# Side-chain replacements in a minibinder for a GIY-YIG domain-containing protein

Our target is a GIY-YIG domain-containing protein.

Target sequence: MKPGFIYIVTNKNNTALYIGVTSKLPTRILEHKKKKFKNSFTAKYNLDKLVYWESIQDIGDAIGREKQLKGGSRQKKLDLINSINPDWNDLYESILSVMDL

Starting binder: SREEIEEIFEFLDQIAKSLIGAAKEMLEKIEKAGVSDKNAEKYKELKKYRKKLIKLHKKLLKFIKTGDYTEEEAEKLIKKIDKTAIKLMAALSQ

In silico complex, binder last:
């Protein structure tokens, strides 16, 4: 059984929210920070601040959770972020210490 | 390619939903506090670009659901959404 992570990244002003799923969270967030998505879209949107994540025992269930959040309201995403990260800090450094690169 | 377009569509769907919501929240705050000379241009731009983005987002959702578009049509829609989203983000940052 392979664990999965759902996560939310945002821009500096906390206005654009992007939900993703991955089996390797630190690697995926580094990709957001260092590499453009295809073309220059990611440079324009600067979605590289990790503001929320949760671990899910099975990656298949994580994919289902991701779809649920994508379909949900913006307020639901804000509530999730605020529940664990009310200051909207970038959580990237904290996951490096927890997840062992 | 078609796969690249679909990936961009999913990205823009999430961005559009997020920005439309953020603009709604800010418009509601401005309306409750009162539109003033200080925030009148920001208010006008938020309304304008949110309205435009809602319209473009509906077209994007139709393309995603039906798959009924050419690459040229997809690229034109992508460019329009991108331009409108950037302007809405700028207005949100004022």
């Amino acid at each position: 059984m392979k664990p999965g992570f759902i996560y939310i990244v945002t821009n500096k002003n906390n206005t654009a929210l992007y939900i993703g799923v991955t089996s390797k969270l630190p690697t995926r967030i580094l990709e957001h920070k260092k590499k453009k998505f295809k073309n220059s879209f990611t440079a324009k949107y600067n979605l590289d601040k990790l503001v929320y994540w949760e671990s899910i025992q099975d990656i298949g269930d994580a994919i289902g959770r991701e779809k649920q959040l994508k379909g949900g309201s913006r307020q639901k995403k804000l509530d999730l972020i605020n529940s664990i990260n009310p200051d909207w800090n970038d959580l990237y450094e904290s996951i490096l210490s927890v997840m062992d690169l | 390619s078609r796969e690249e377009i679909e990936e961009i569509f999913e990205f823009l769907d999430q961005i559009a939903k997020s920005l439309i919501g953020a603009a709604k929240e800010m418009l509601e705050k401005i309306e409750k506090a009162g539109v003033s000379d200080k925030n009148a241009e920001k208010y006008k731009e938020l309304k304008k670009y949110r309205k435009k983005l809602i319209k473009l987002h509906k077209k994007l959702l139709k393309f995603i659901k039906t798959g009924d578009y050419t690459e040229e049509e997809a690229e034109k829609l992508i460019k329009k959404i991108d331009k409108t989203a950037i302007k809405l983000m700028a207005a949100l940052s004022q």

Every structure and every change in binding that we discuss is predicted by computation, and none is confirmed by measurement.

## 1. Glu10→Gln and Asp82→Leu

We begin with Glu10→Gln in the binder's first helix and Asp82→Leu in its third. Glu10 only grazes target Lys70. Asp82 rests against target Phe41, forms a salt bridge with target Lys44 and hydrogen-bonds to target Tyr45.

We try the pair, and modelled binding drops sharply. The variant has no reliable placement on the target, so we have no new contacts to inspect. Leucine can make neither of aspartate's polar interactions, which makes position 82 the likelier culprit. The starting design remains our baseline.

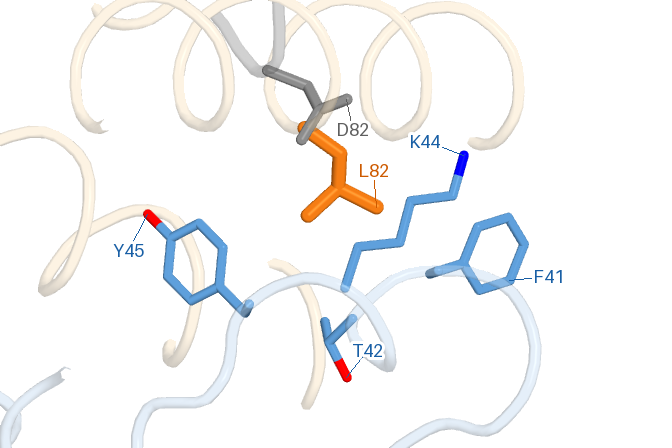
Binder Asp82→Leu beside target Phe41, Lys44 and Tyr45, with the old side chain gray, the new one orange and target residues blue. Here and below, any dashes link polar atoms that lie close in one sampled model; the text follows the consensus of the predictions, so the two can differ.

## 2. Glu4→Gln and Ile86→Met

Next come Glu4→Gln and Ile86→Met. Binder Glu4 has no lasting contact with the target, while Ile86, on the third helix, leans on target Tyr45.

With these installed, we expect a superior binder, and both enter the baseline. Gln4 still has no steady partner, but Met86 reaches target Lys44 as well as Tyr45. Elsewhere, binder Gln14 stops packing against target Ile19. Methionine's longer, flexible chain plausibly explains the gain, though we cannot separate the two replacements.

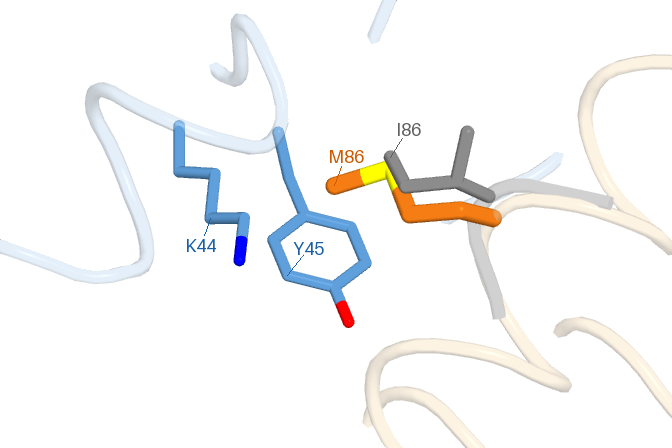
Binder Ile86→Met with target Lys44 and Tyr45.

## 3. Lys17→Tyr and Ser18→Asn

Now take Lys17→Tyr and Ser18→Asn, on the first helix. Lys17 hydrogen-bonds to the backbone of target Lys70. Ser18 nestles against target Ala16 and Leu17, with hydrogen bonds to target Arg74 and to the target backbone at Thr15 and Leu17.

The predicted complex seems more loosely bound, so we keep neither. Tyr17 moves onto target Ser73 and Arg74, bonding to the latter's backbone. Asn18 still touches target Leu17, but only the hydrogen bond from its own backbone to target Arg74 survives. Perhaps an amide cannot fit where serine's small hydroxyl does.

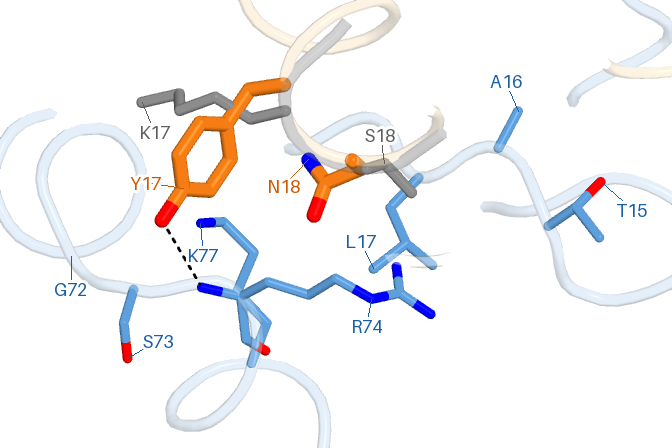
Binder Ser18→Asn and Lys17→Tyr with target Thr15, Ala16, Leu17, Ser73 and Arg74.

## 4. Phe11→Leu and Met86→Glu

Here we have Phe11→Leu and Met86→Glu. Phe11, on the first helix, sits among target Tyr18, Phe41, Thr42, Tyr45 and Leu47. Met86 lies against target Lys44 and Tyr45.

Predicted affinity is diminished versus the baseline, which stands. Leu11 falls short of target Tyr45 and Leu47, and Glu86 merely brushes target Lys44 despite their opposite charges. Both replacements strip packing from target Tyr45, so either could be responsible.

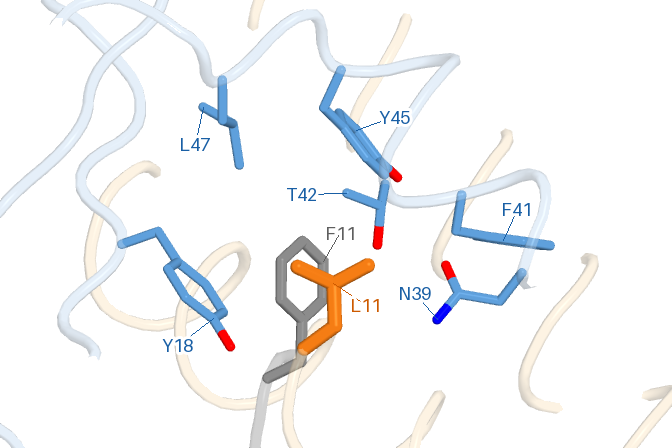
Binder Phe11→Leu with target Tyr18, Phe41, Thr42, Tyr45 and Leu47.

## 5. Gln14→Trp and Ser18→Trp

Consider Gln14→Trp with Ser18→Trp. Gln14 touches target Tyr18 and Lys70 and hydrogen-bonds to the backbone of target Ile19, in a strand. One helical turn along, Ser18 bonds to target Thr15, Leu17 and Arg74.

On this prediction, the pair would make binding much weaker, and we set it aside. The rings find new partners, including target Lys77, but the hydrogen bonds to target Ile19 and Arg74 disappear, and binder Leu19 and Ala22 leave target Thr15. The extra bulk probably disturbs how the helix sits. Notice that reaching more of the target need not help.

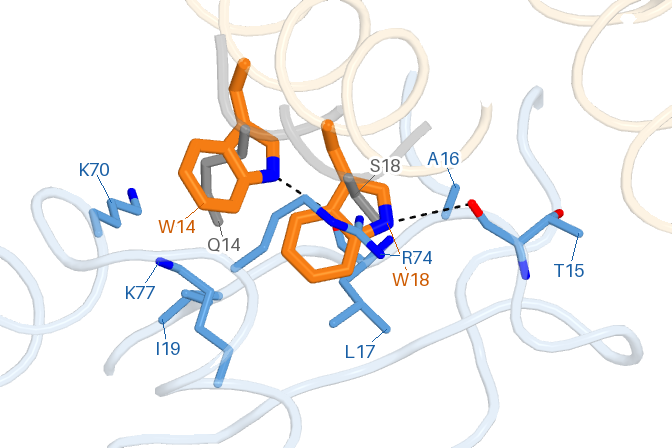
Binder Ser18→Trp and Gln14→Trp with target Thr15, Leu17, Ile19, Lys70, Arg74 and Lys77.

## 6. Gln14→Val and Glu25→Ser

This variant carries Gln14→Val and Glu25→Ser. Recall that Gln14 bonds to the backbone of target Ile19. Glu25, farther along the same helix, forms a salt bridge with target Arg74.

We try them, and binding drops, per the model, leaving the baseline unchanged. Val14 stays against target Tyr18 and Lys70, but its side chain cannot hydrogen-bond, and Ser25 makes no lasting contact. Each gives up a polar interaction, and either loss may matter.

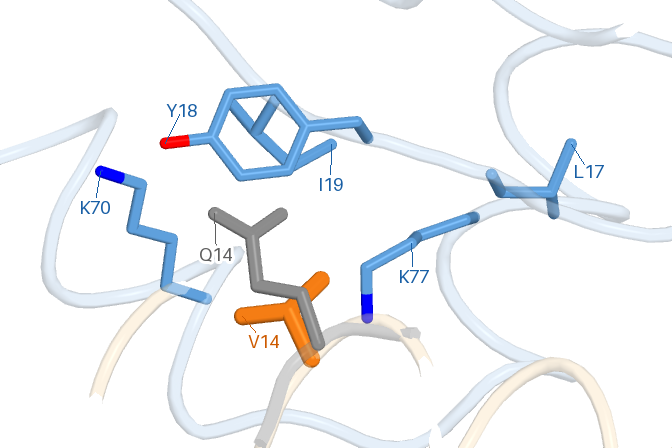
Binder Gln14→Val with target Tyr18, Ile19 and Lys70.

## 7. Phe11→Arg and Asp82→His

Let's turn to Phe11→Arg and Asp82→His. Phe11 occupies the aromatic patch around target Tyr18, Phe41 and Tyr45, and Asp82 makes polar links to target Lys44 and Tyr45.

With these installed, the binder is expected to prove far inferior, and we keep neither. No trustworthy bound arrangement emerges. We can only infer that a charge suits the largely nonpolar patch poorly, and that histidine cannot stand in for a carboxylate beside target Lys44.

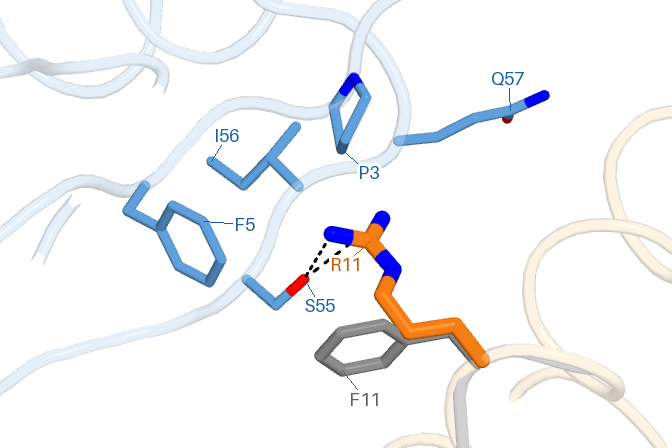
Binder Phe11→Arg, with the old binder overlaid on the new pose, near target Pro3, Phe5, Ser55, Ile56 and Gln57.

## 8. Lys17→Glu and Ser18→Leu

Now we have Lys17→Glu and Ser18→Leu. Both old residues bond to the target's backbone, the lysine at target Lys70 and the serine at target Thr15 and Leu17.

The modelled complex seems far more loosely bound, so the baseline stays. The binder's position is too uncertain for us to read contacts. Leucine is larger than serine and lacks its hydroxyl, and glutamate cannot donate a hydrogen bond as lysine does, so both could contribute.

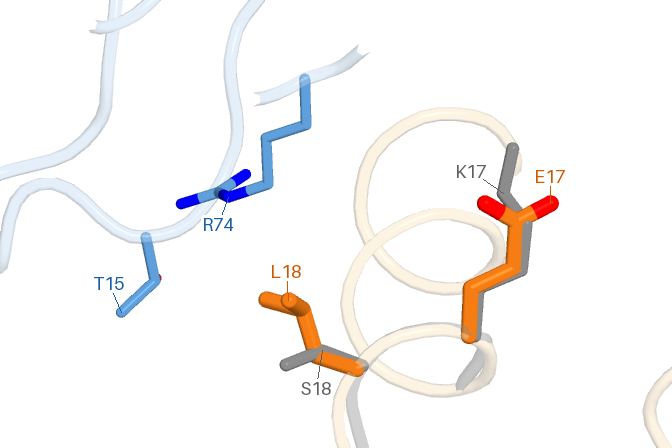
Binder Ser18→Leu and Lys17→Glu, with the old binder overlaid on the new pose, near target Thr15 and Arg74.

## 9. Glu10→Asp and Lys17→Arg

Take Glu10→Asp with Lys17→Arg. In this baseline, Glu10 forms a salt bridge with target Lys70, and Lys17 bonds to that same residue's backbone.

Computed affinity improves over the baseline, and we carry both forward. Asp10 rests against target Lys70, while Arg17 touches target Gly71 and bonds to its backbone. Binder Gln14 regains its packing against target Ile19 and binder Ala22 meets target Arg74, although binder Ser18's backbone lets go of that arginine. The longer reach of Arg17 may help seat the helix, but the credit belongs to the pair.

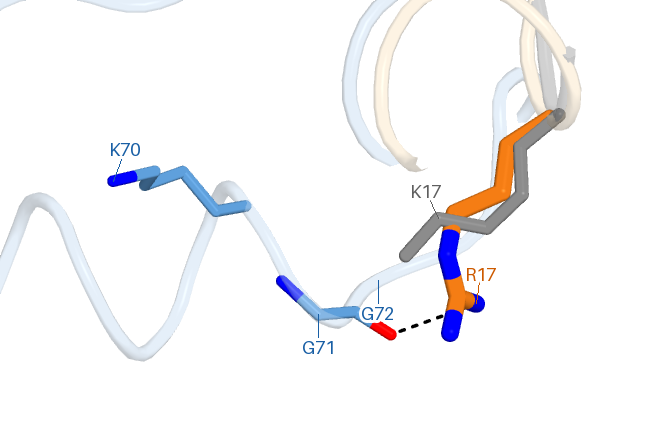
Binder Lys17→Arg with target Lys70, Gly71 and Gly72.

## 10. Ala22→Trp and Asp82→Tyr

Next are Ala22→Trp and Asp82→Tyr. Ala22 lies against target Thr15 and Arg74, and Asp82 engages target Phe41, Lys44 and Tyr45.

By this prediction, binding would be much weaker, and the baseline holds. The variant settles into no dependable pose. Large rings may crowd both sites, and tyrosine lacks the charge that pairs with target Lys44.

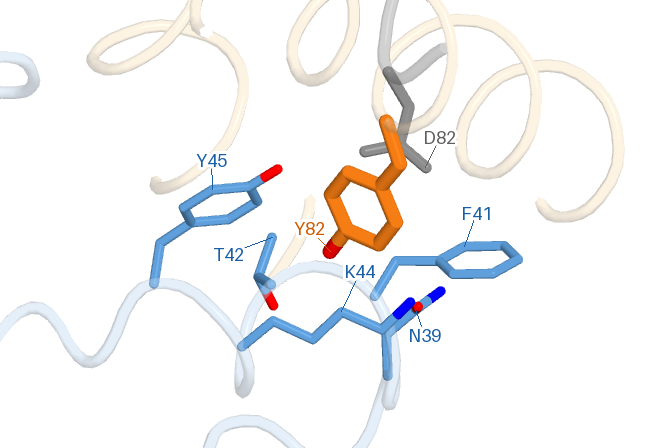
Binder Asp82→Tyr with target Phe41, Lys44 and Tyr45.

## 11. Asp82→Met and Ala85→Met

On the third helix, we make Asp82→Met and Ala85→Met. Ala85 touches target Tyr45, and Asp82 bonds to that tyrosine while pairing with target Lys44.

We try this, and modelled binding falls steeply, so neither stays. Met82 lies against target Phe41 and Lys44, and its backbone bonds to target Tyr45, which Met85 also touches. But the salt bridge and side-chain hydrogen bond are gone, and binder Ile15 loses target Tyr45. Packing seems a poor substitute for the carboxylate, though added bulk at position 85 may share the blame.

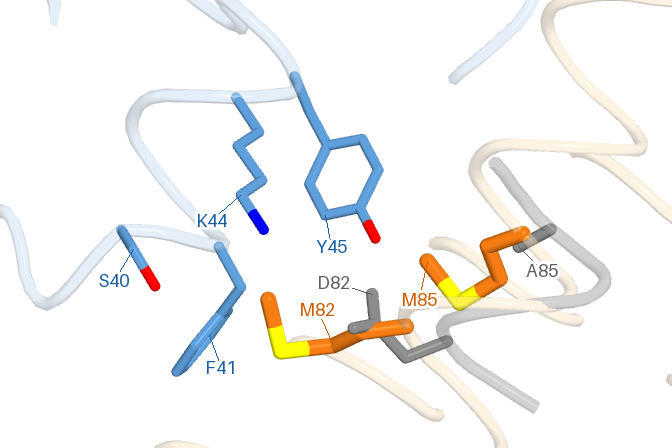
Binder Asp82→Met and Ala85→Met with target Phe41, Lys44 and Tyr45.

## 12. Phe11→Met and Gln14→Asp

Back on the first helix, we have Phe11→Met and Gln14→Asp. Phe11 spans the aromatic patch, and Gln14 contacts target Tyr18, Ile19 and Lys70.

With both installed, we expect a far inferior binder, and we retain the baseline. Met11 misses target Tyr45 and Leu47, just as leucine does. Asp14 stops packing against target Ile19, yet keeps the hydrogen bond and adds a salt bridge with target Lys70. That new charge pair apparently cannot offset the losses, which include binder Arg17's bond to target Gly71.

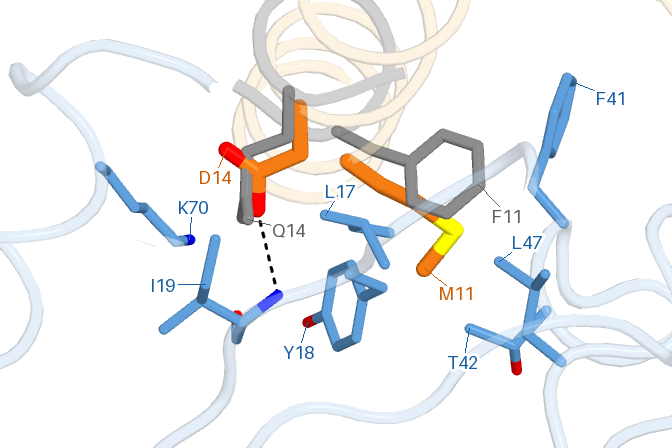
Binder Phe11→Met and Gln14→Asp with target Tyr18, Ile19, Phe41, Leu47 and Lys70.

## 13. Ser18→Gln and Ala22→Gln

Consider Ser18→Gln and Ala22→Gln. The old residues sit a turn apart, both contacting target Thr15 and Arg74.

The predicted complex seems much more loosely bound, and we leave both behind. With no reliable pose, contacts cannot tell us why. A reasonable guess is that this stretch of helix lies too close to the target for longer side chains, even polar ones.

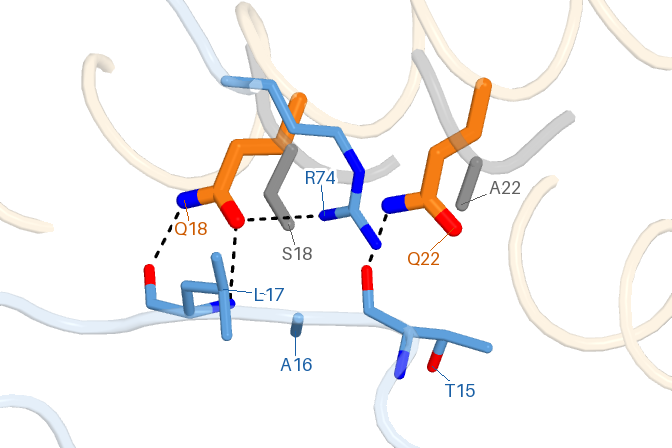
Binder Ser18→Gln and Ala22→Gln with target Thr15, Ala16, Leu17 and Arg74.

## 14. Gln14→Gly and Leu92→Met

Here the replacements are Gln14→Gly and Leu92→Met. Gln14 reaches target Tyr18, Ile19 and Lys70, while Leu92, late in the third helix, touches target Thr15.

Predicted affinity is greatly diminished versus the baseline, which we keep. Met92 preserves the contact with target Thr15, but Gly14 only skims target Leu17, and binder Arg17 loses its bond to target Gly71. The missing glutamine side chain is the likelier cause, and glycine may also destabilize the helix.

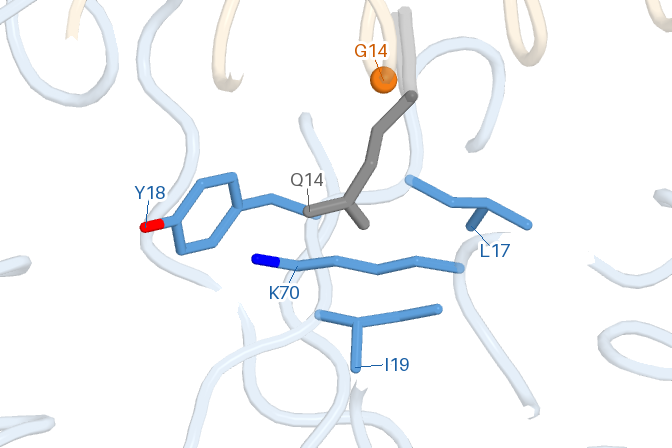
Binder Gln14→Gly with target Leu17, Tyr18, Ile19 and Lys70.

## 15. Ile8→Ala and Leu12→Phe

Now look at Ile8→Ala and Leu12→Phe. In the baseline, both of these first-helix residues lean on target Phe41.

On this prediction, the pair would make binding stronger, and both join the baseline. Ala8 still touches target Phe41, and Phe12 reaches both target Phe41 and Tyr45. Binder Asp82 leaves target Phe41 but adds a bond from its backbone to target Tyr45. The new ring probably extends the aromatic packing, perhaps with alanine making room, though neither is tested alone.

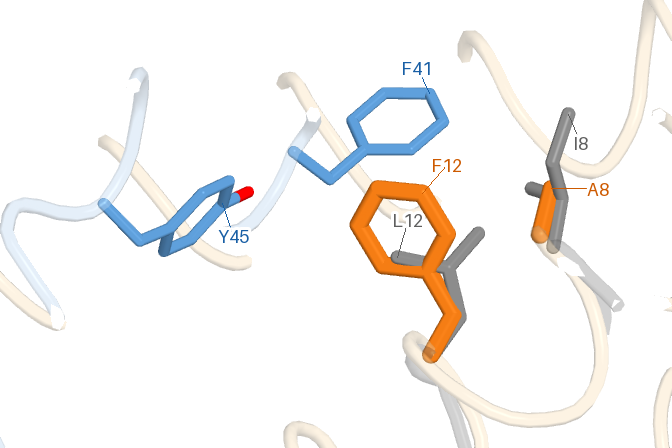
Binder Leu12→Phe and Ile8→Ala with target Phe41 and Tyr45.

## 16. Phe11→Ser and Leu92→Gln

This variant combines Phe11→Ser and Leu92→Gln. Phe11 still contacts target Tyr18, Phe41, Thr42, Tyr45 and Leu47, and Leu92 meets target Thr15.

We try them, and binding drops sharply, per the model, so neither is kept. Ser11 retains only target Phe41, while Gln92 keeps its contact with target Thr15 and adds a hydrogen bond. Vacating the aromatic patch probably costs far more than that bond returns.

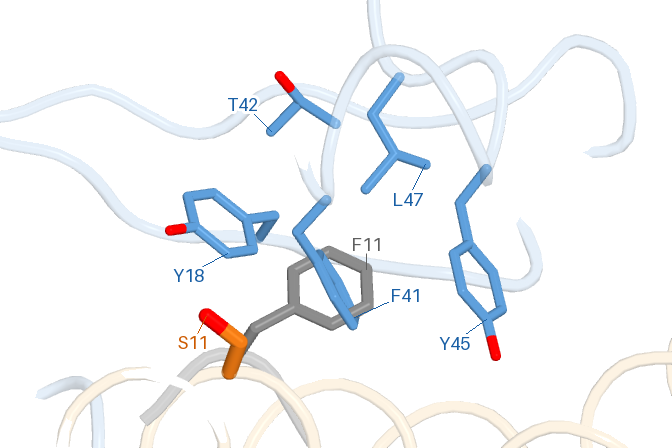
Binder Phe11→Ser with target Tyr18, Phe41, Thr42, Tyr45 and Leu47.

## What the predictions favor

Our best-ranked design is variant 15, predicted to bind far better than the start, with a confidently modelled interface. It carries Glu4→Gln, Ile8→Ala, Glu10→Asp, Leu12→Phe, Lys17→Arg and Ile86→Met.

Final binder: SREQIEEAFDFFDQIARSLIGAAKEMLEKIEKAGVSDKNAEKYKELKKYRKKLIKLHKKLLKFIKTGDYTEEEAEKLIKKIDKTAMKLMAALSQ

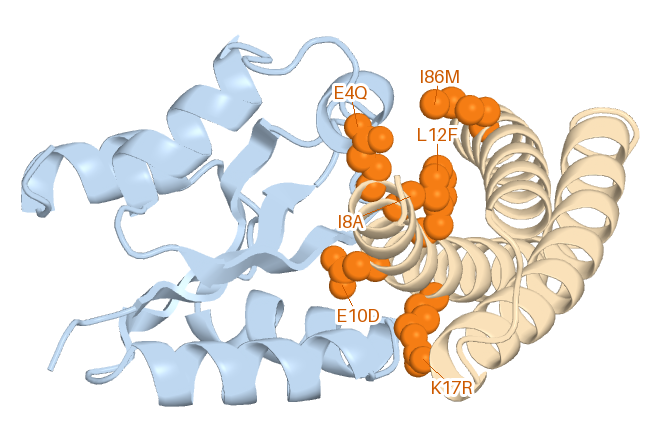
The whole final complex, with the target pale blue, the binder pale orange and side chains that differ from the start as orange spheres.

So what does this target want? Our replacements all come in pairs, so lessons about single positions are inferences. Around target Phe41 and Tyr45, the predictions favor broad nonpolar packing: phenylalanine at binder position 11, another at 12 alongside alanine at 8, and methionine at 86. Beside that patch, they favor binder Asp82, whose carboxylate links target Lys44 and Tyr45.

Along the binder's first helix, they favor well-fitted polar groups: Gln14 and the small Ser18 bonding to the target's backbone, Arg17 reaching target Gly71, and the acidic Asp10 and Glu25 facing target Lys70 and Arg74, respectively. They argue against giving up the ring at binder position 11, the glutamine at 14 or the negative charge at 82, and against adding bulk at 18 and 22, where small side chains appear to let the helix lie close to the target.